Scientist: The target is a bacterial transposase IS200-like domain-containing protein, and the design is a 77-residue minibinder.

Target sequence: MANYRNGSHTVYDIKYHFVWITKYRYEVLKGDVAFRLRDLLRQGCDSQGIKILQGNIQPDHVYMLLSCPANLAPSEIMQNLKGKSSKLLQEEFPKLKKKYW

Starting design: MENLKLKRIYSKGDYSEFIVELEDGIKLLVQANREYDDDGEVNVAYAVEDVGLEPERSRRVFVQIRKQILERFKAEQ

Backbone model:
């Protein structure tokens, strides 16, 4: 029997700390860039049924504590969240494309 | 700060899994992706299983985990 307590069809969730760092640790996640990244990560989590329990965007890194459906591999979650957000950020903030951000 | 024992238990391409044992015997599953910049410099993005560590300890442990995984990835260059 499927018992979906959080409305995502997941039997239970697993919590993970996700951490990634900007290329060369450049301090590019500031101001409008950071604000937009936060929004993109929220959208990415919503689309996968992931709850954000804690989040911290610093100029050179991203930290999140996420409650993830047990059927999603954390490596796939990270690739989707980081990959999609990086692509969209570079399209909206062309300076990030030039060499390293 | 904390003496960590890190053991890789799986790898495929740029993806690796590690068991990290803390000083008090707590074990963490860490899933890491090796990444490259344009100059070939190695970086890592990783996920750590939450086991309810005190926040200050978690912060210190995560810094050490990243450092040790990076060292292993760089040594494989």

How does it sit?

Colleague: All structures and binding effects here are computed, not measured. The binder's fourth strand pairs with a target strand, with Tyr46, Val48 and Asp50 making backbone hydrogen bonds to the target's Val19, His17 and Lys15. The binder's helix rests on the target's sheet, while its acidic stretch from Glu35 to Asp39 meets the target's Lys82, Lys23 and Tyr24. Each step is compared with the baseline, the best design so far.

Scientist: The binder's Glu35, on the third strand, forms a salt bridge with the target's Lys82. What does E35K do?

Colleague: The predicted effect is negative, and no reliable pose emerges. Replacing an attractive pair with two positive charges is the likely cause.

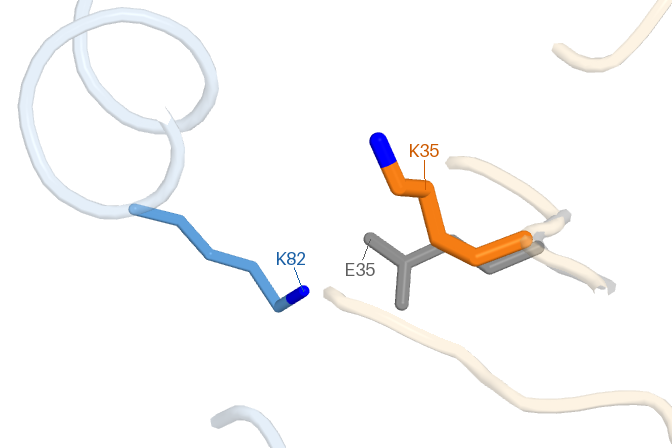
E35K beside the target's Lys82, with the old side chain gray, the new one orange and target residues blue. These views use one predicted model apiece and draw its polar contacts as dashes; only those that persist from model to model count as bonds in the text.

Scientist: On the binder's helix, Arg66 lies against the target's Ile21, near the like charge of Arg25. What about R66V?

Colleague: It is predicted to be neutral. Valine touches the target's Val19 and Ile21 and removes the repulsion, but contacts elsewhere come and go, perhaps cancelling any gain.

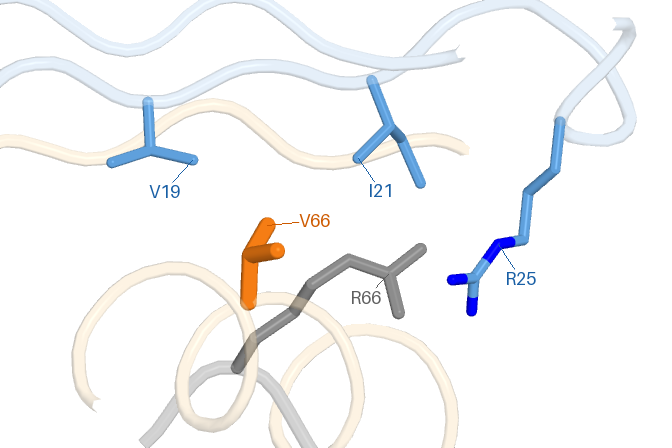
R66V with the target's Val19, Ile21 and Arg25.

Scientist: Phe62, on the same helix, rests on the target's His17 and Tyr63. And F62Y?

Colleague: That is predicted to be deleterious, with the binder's placement left uncertain. The added hydroxyl may lack room or a hydrogen-bond partner.

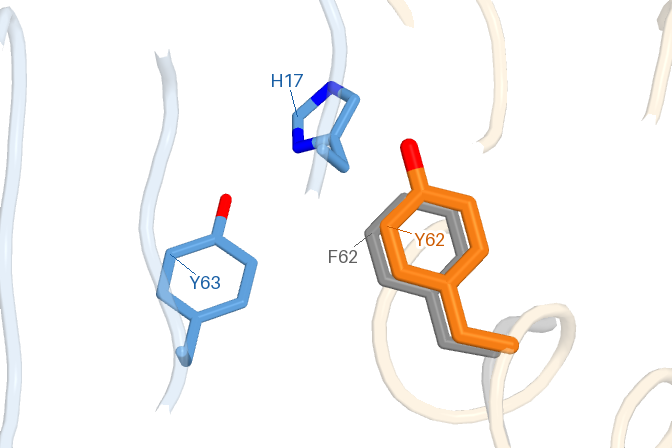
F62Y with the target's His17 and Tyr63.

Scientist: D38S changes a binder loop residue that makes a salt bridge to the target's Lys23.

Colleague: The prediction hardly moves. Serine only grazes Lys23, so that particular bridge seems dispensable, perhaps because other acids are close by.

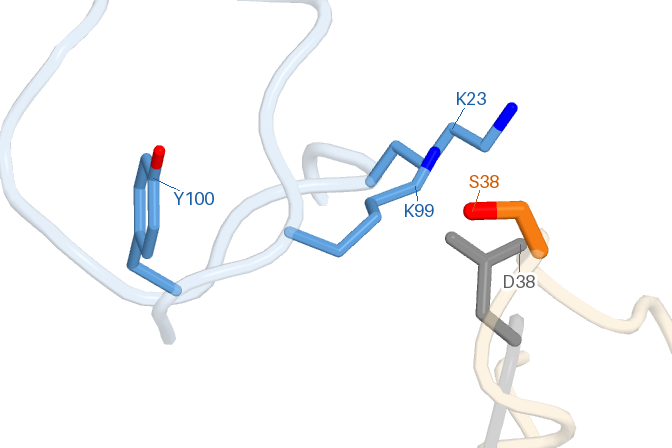
D38S with the target's Lys23, Lys99 and Tyr100.

Scientist: Next door, Asp37 touches the target's Lys23 and hydrogen-bonds to its Tyr24. How does D37Y fare?

Colleague: It is also predicted to be neutral. Tyrosine lies against the target's Thr22 and Lys23 and hydrogen-bonds to the Thr22 backbone, apparently an even trade. The starting design is still the baseline.

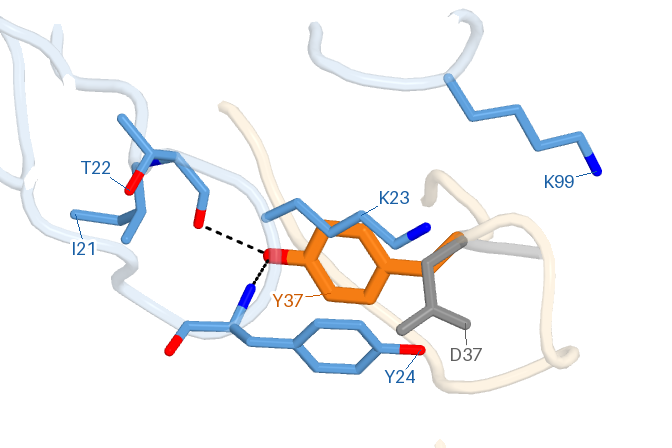
D37Y with the target's Ile21, Thr22, Lys23, Tyr24 and Lys99.

Scientist: Glu49, on the binder's pairing strand, just brushes the target's Lys15, Tyr16 and His17. What happens with E49R?

Colleague: The predicted effect is strongly positive, and this becomes the baseline. Arginine settles against the target's Ile14 and Tyr16. Its long chain and flat guanidinium group probably cover these hydrophobic side chains better than glutamate can.

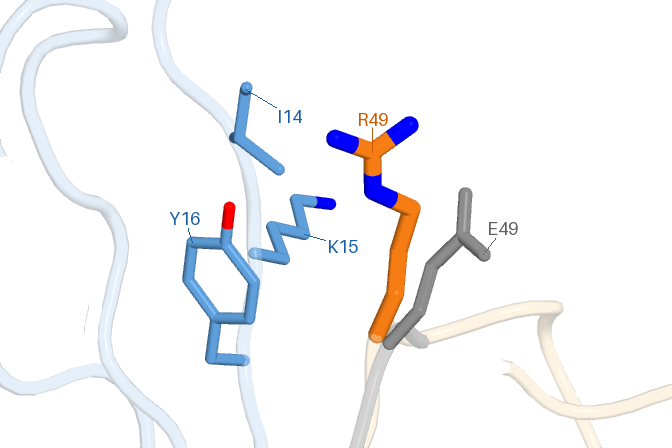
E49R with the target's Ile14, Lys15 and Tyr16.

Scientist: Back to the binder's Arg66, against the target's Ile21 and near Arg25. What about R66Y?

Colleague: This swap is predicted to be deleterious. Tyrosine still touches Ile21, but the binder's Lys67 now sits near Arg25, so repulsion persists. Since valine was tolerated, the rigid ring may simply fit poorly.

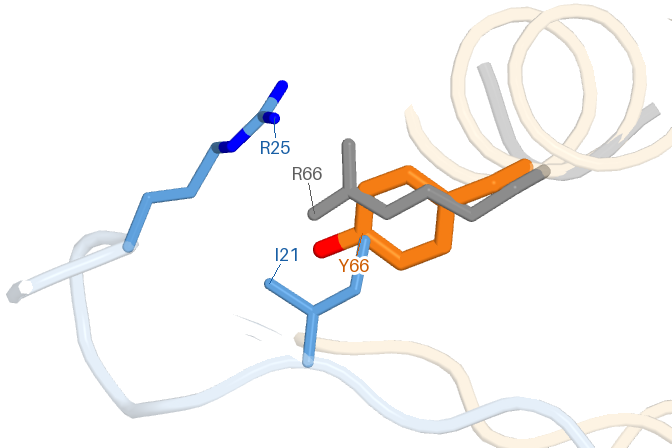
R66Y with the target's Ile21 and Arg25.

Scientist: The binder's Val48 pairs backbone to backbone with the target's His17. Does V48T matter?

Colleague: Its predicted effect is strongly negative. The backbone bond survives, and threonine adds contact with His17, so the contacts don't explain the loss. Threonine is shaped like valine, which suggests its hydroxyl is unwelcome here.

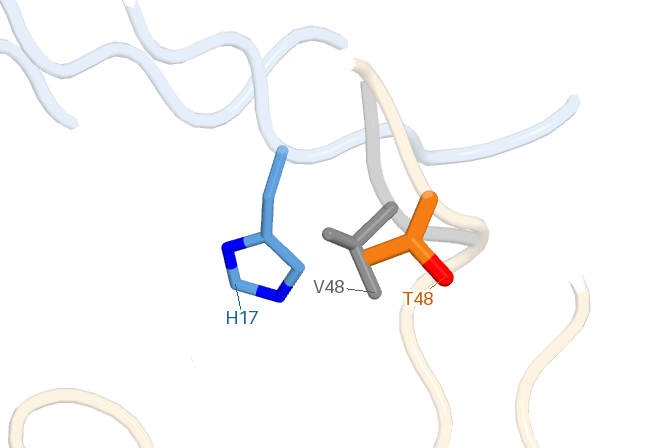
V48T with the target's His17.

Scientist: And V48M, at that same valine paired with the target's His17?

Colleague: Negative again in the prediction, though less severely. Methionine also keeps the backbone bond and leans on His17. The site may want a side chain that is both nonpolar and compact, so valine stays.

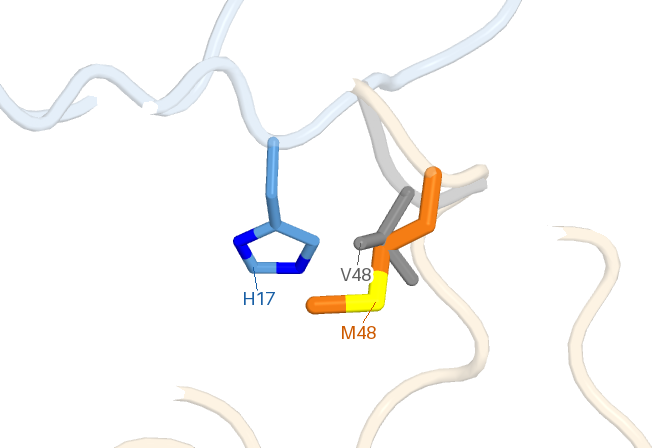
V48M with the target's His17.

Scientist: Now D37L/A47V/R49M. The binder's Asp37 touches the target's Lys23, Ala47 on the pairing strand touches Phe18, and Arg49 covers Ile14 and Tyr16.

Colleague: Together they are predicted to be highly deleterious. Leucine and methionine keep those partners, while valine reaches the target's Tyr16 and Pro74 as well as Phe18. Crowding at 47 or losing the arginine could be responsible, but this step can't separate the swaps.

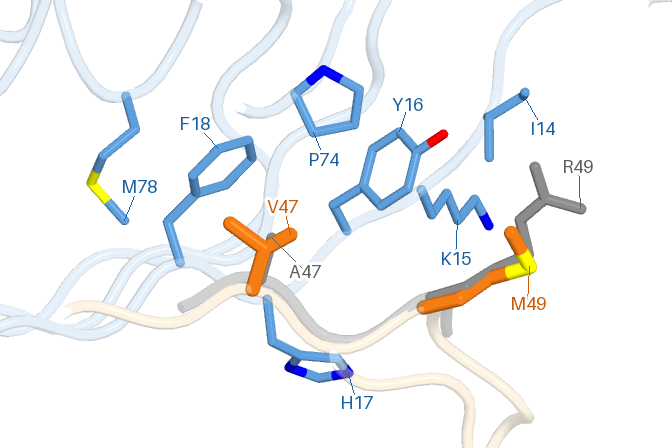
A47V/R49M with the target's Ile14, Lys15, Tyr16, His17, Phe18, Pro74 and Met78.

Scientist: What if the binder's Phe62, resting on the target's His17 and Tyr63, changes by F62M?

Colleague: The predicted effect is positive, so Met62 joins Arg49 in the baseline. Methionine keeps the His17 contact and gives up Tyr63. A flexible nonpolar chain may fit this surface more easily than either aromatic ring.

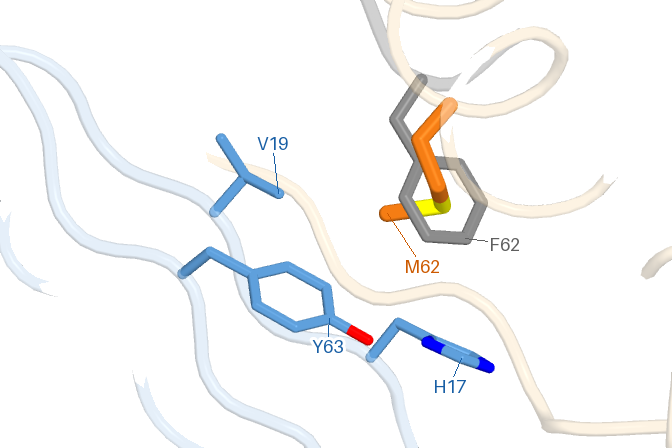
F62M with the target's His17, Val19 and Tyr63.

Scientist: The binder's Tyr46 meets the target's Val19 through both packing and a backbone hydrogen bond. What does Y46I do?

Colleague: It is predicted to be beneficial and is carried forward. Isoleucine keeps both interactions. On the binder's helix, Arg59 gains the target's Asn56 and Tyr63, and Met62 gains Tyr63, while Gln31 and Asp37 lose contacts. A smaller, strand-favoring side chain may let the helix settle closer.

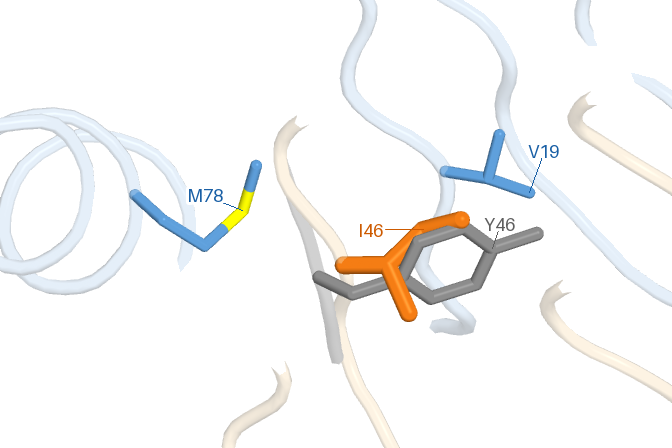
Y46I with the target's Val19 and Met78.

Scientist: Glu41, early in the binder's fourth strand, has no lasting contact with the target. And E41D?

Colleague: The predicted effect is negligible. Aspartate keeps the charge and finds no steady partner either, so the baseline stands.

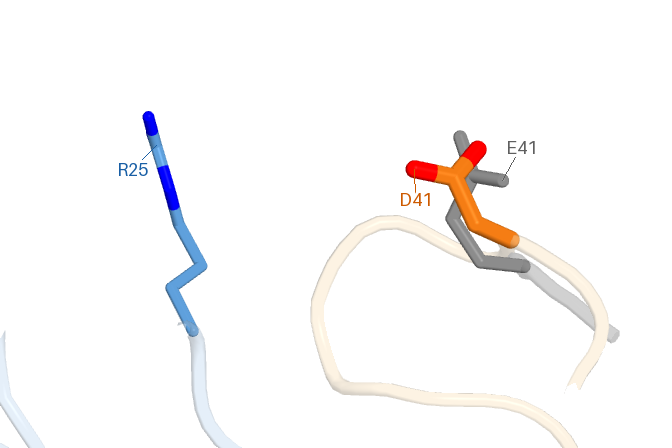
E41D with the target's Arg25.

Scientist: Take E41D/N43D/P55I. Besides that unengaged Glu41, it changes the binder's Asn43, which touches the target's Ile21, and Pro55 on the helix, which grazes the target's Gln54.

Colleague: The combination is predicted to be deleterious. Asp41 and Asp43 form salt bridges with the target's Lys23 and Lys82, respectively, and Ile55 lies against Gln54. However, the binder's Ala45 loses the target's Trp20, and Met62 loses Tyr63. The new bridges may not repay the lost packing. E41D alone was neutral, which casts suspicion on the other swaps.

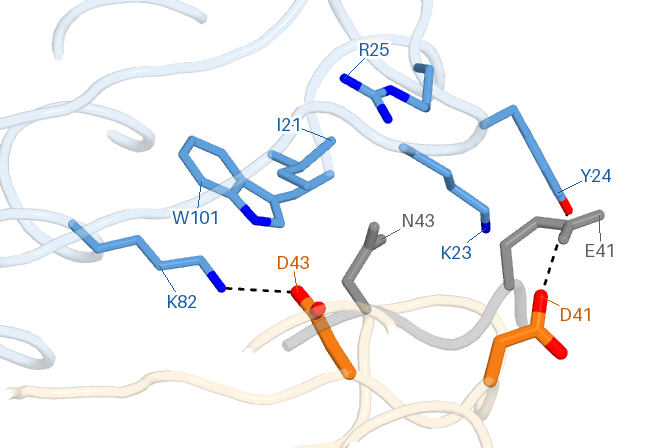
N43D/E41D with the target's Ile21, Lys23, Tyr24, Arg25, Lys82 and Trp101.

Scientist: In this baseline, the binder's Asp38 only skims the target's Lys23. What about D38E?

Colleague: It is predicted to be neutral and isn't kept. Glutamate merely brushes the target's Lys23 and Gln90. As with serine, this loop position seems to contribute little.

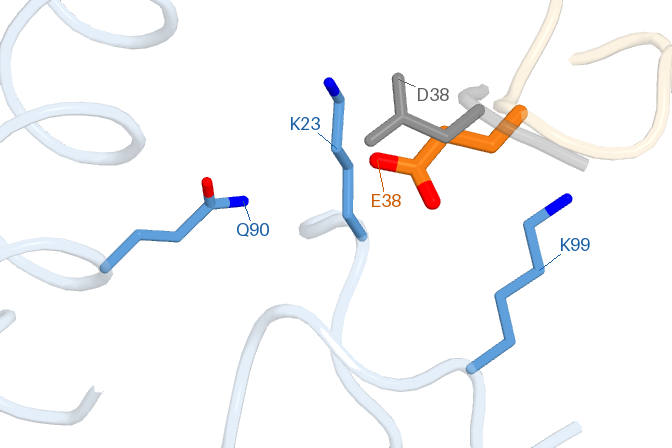
D38E with the target's Lys23, Gln90 and Lys99.

Scientist: R49V replaces the binder arginine that covers the target's Ile14 and Tyr16.

Colleague: Here the predicted effect is negative. Valine keeps Tyr16 but loses Ile14, so reach probably matters. Methionine touched both in a poorly ranked combination, so reach alone may not be enough.

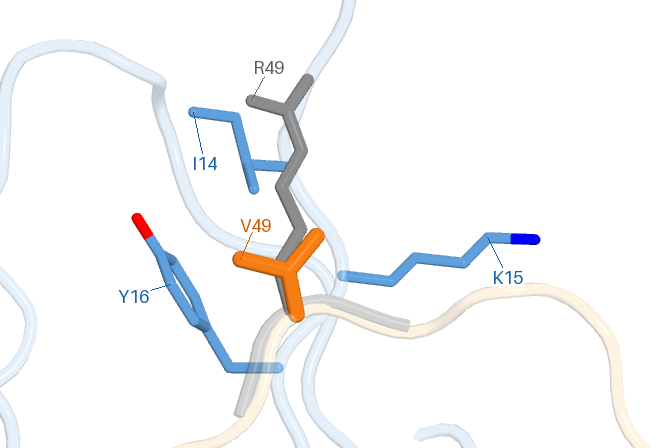
R49V with the target's Ile14, Lys15 and Tyr16.

Scientist: R59E/R66A/K67E all fall on the binder's helix. Arg59 touches the target's Asn56 and Tyr63, Arg66 now touches Val19, and Lys67 has no steady partner. What is the outcome?

Colleague: The set is predicted to be beneficial and becomes the baseline. The pose shifts. Glu59 hydrogen-bonds to the target's Asn56 and His61 while keeping Tyr63, Ala66 has little contact, and Glu67 forms a salt bridge with the target's Arg25. The binder's Tyr15, Gln31 and Asn33 also gain contacts at the target's Pro74 and Ser75. A less positive helix plausibly suits this surface, though no single swap can take the credit.

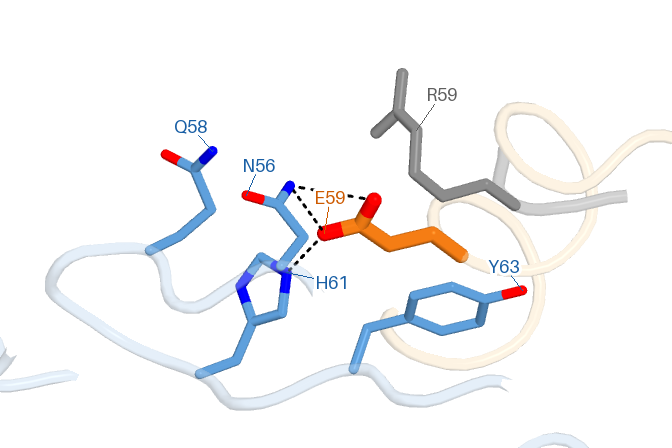
R59E with the target's Asn56, Gln58, His61 and Tyr63.

Scientist: The binder's Ala47 now sits against the target's Phe18 and Met78. What does A47K do?

Colleague: The predicted effect is negative. Lysine extends to the target's Pro74 and Ser75, and the binder's Tyr15, Gln31 and Asn33 lose their contacts there. A long, charged chain probably crowds this largely nonpolar spot.

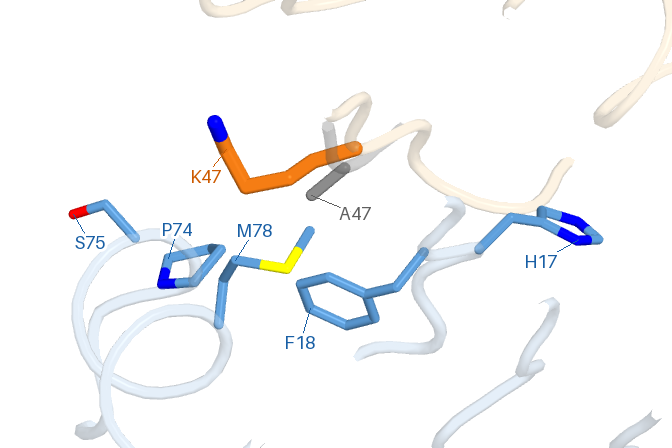
A47K with the target's His17, Phe18, Pro74, Ser75 and Met78.

Scientist: Asp39, in the binder's loop, has a salt bridge to the target's Lys23. And D39P?

Colleague: It is predicted to be neutral, leaving the baseline unchanged. Proline makes no lasting contact, and contacts at the target's Pro74 and Ser75 drop away. But the binder's Asp38 takes over the bridge, which suggests these acids can substitute for one another.

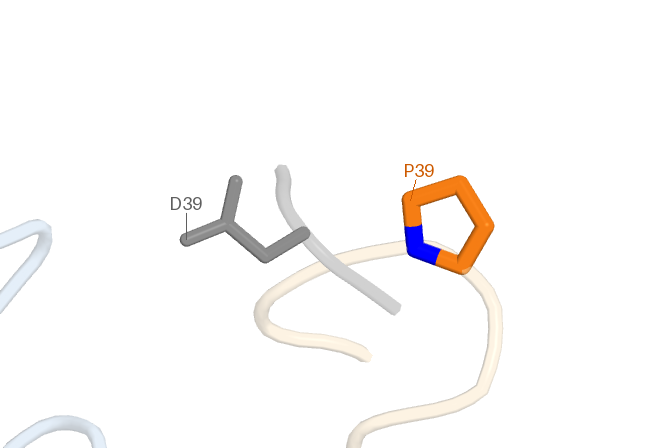
D39P, with the old binder laid onto the new pose and no target residue close enough to be drawn.

Scientist: Which design comes out best overall?

Colleague: The one carrying Y46I/E49R/R59E/F62M/R66A/K67E. It is predicted to be far better than the start, and its modelled interface is confident.

Final design: MENLKLKRIYSKGDYSEFIVELEDGIKLLVQANREYDDDGEVNVAIAVRDVGLEPERSERVMVQIAEQILERFKAEQ

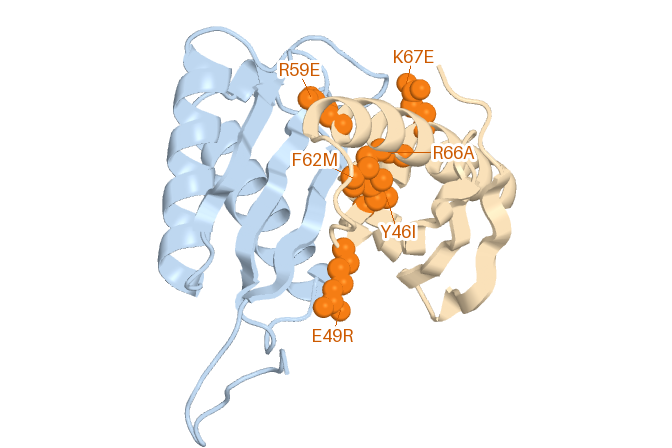
The whole final complex, with the target pale blue, the binder pale orange and side chains that differ from the start as orange spheres.

Scientist: So what does this target want from a binder?

Colleague: The predictions favor a strand that pairs with the target from Lys15 to Val19 through binder positions 46, 48 and 50. Along it, they favor isoleucine at 46, a small alanine at 47 against the target's Phe18 and Met78, valine at 48, and arginine at 49 across the target's Ile14 and Tyr16.

On the binder's helix, they favor flexible methionine at 62 over the target's His17. They also favor, as a group, glutamate at 59 facing the target's Asn56 and His61, alanine at 66, and glutamate at 67 facing its Arg25. Binder position 35 is best kept acidic for the target's Lys82, whereas 37 to 39 and 41 tolerate the single swaps tried.

The changes to avoid are lysine at 35 or 47, threonine or methionine at 48, a short valine at 49, and tyrosine at 62 or 66. Extra contacts or salt bridges alone do not ensure better predicted binding, so fit along the paired strand and the helix comes first.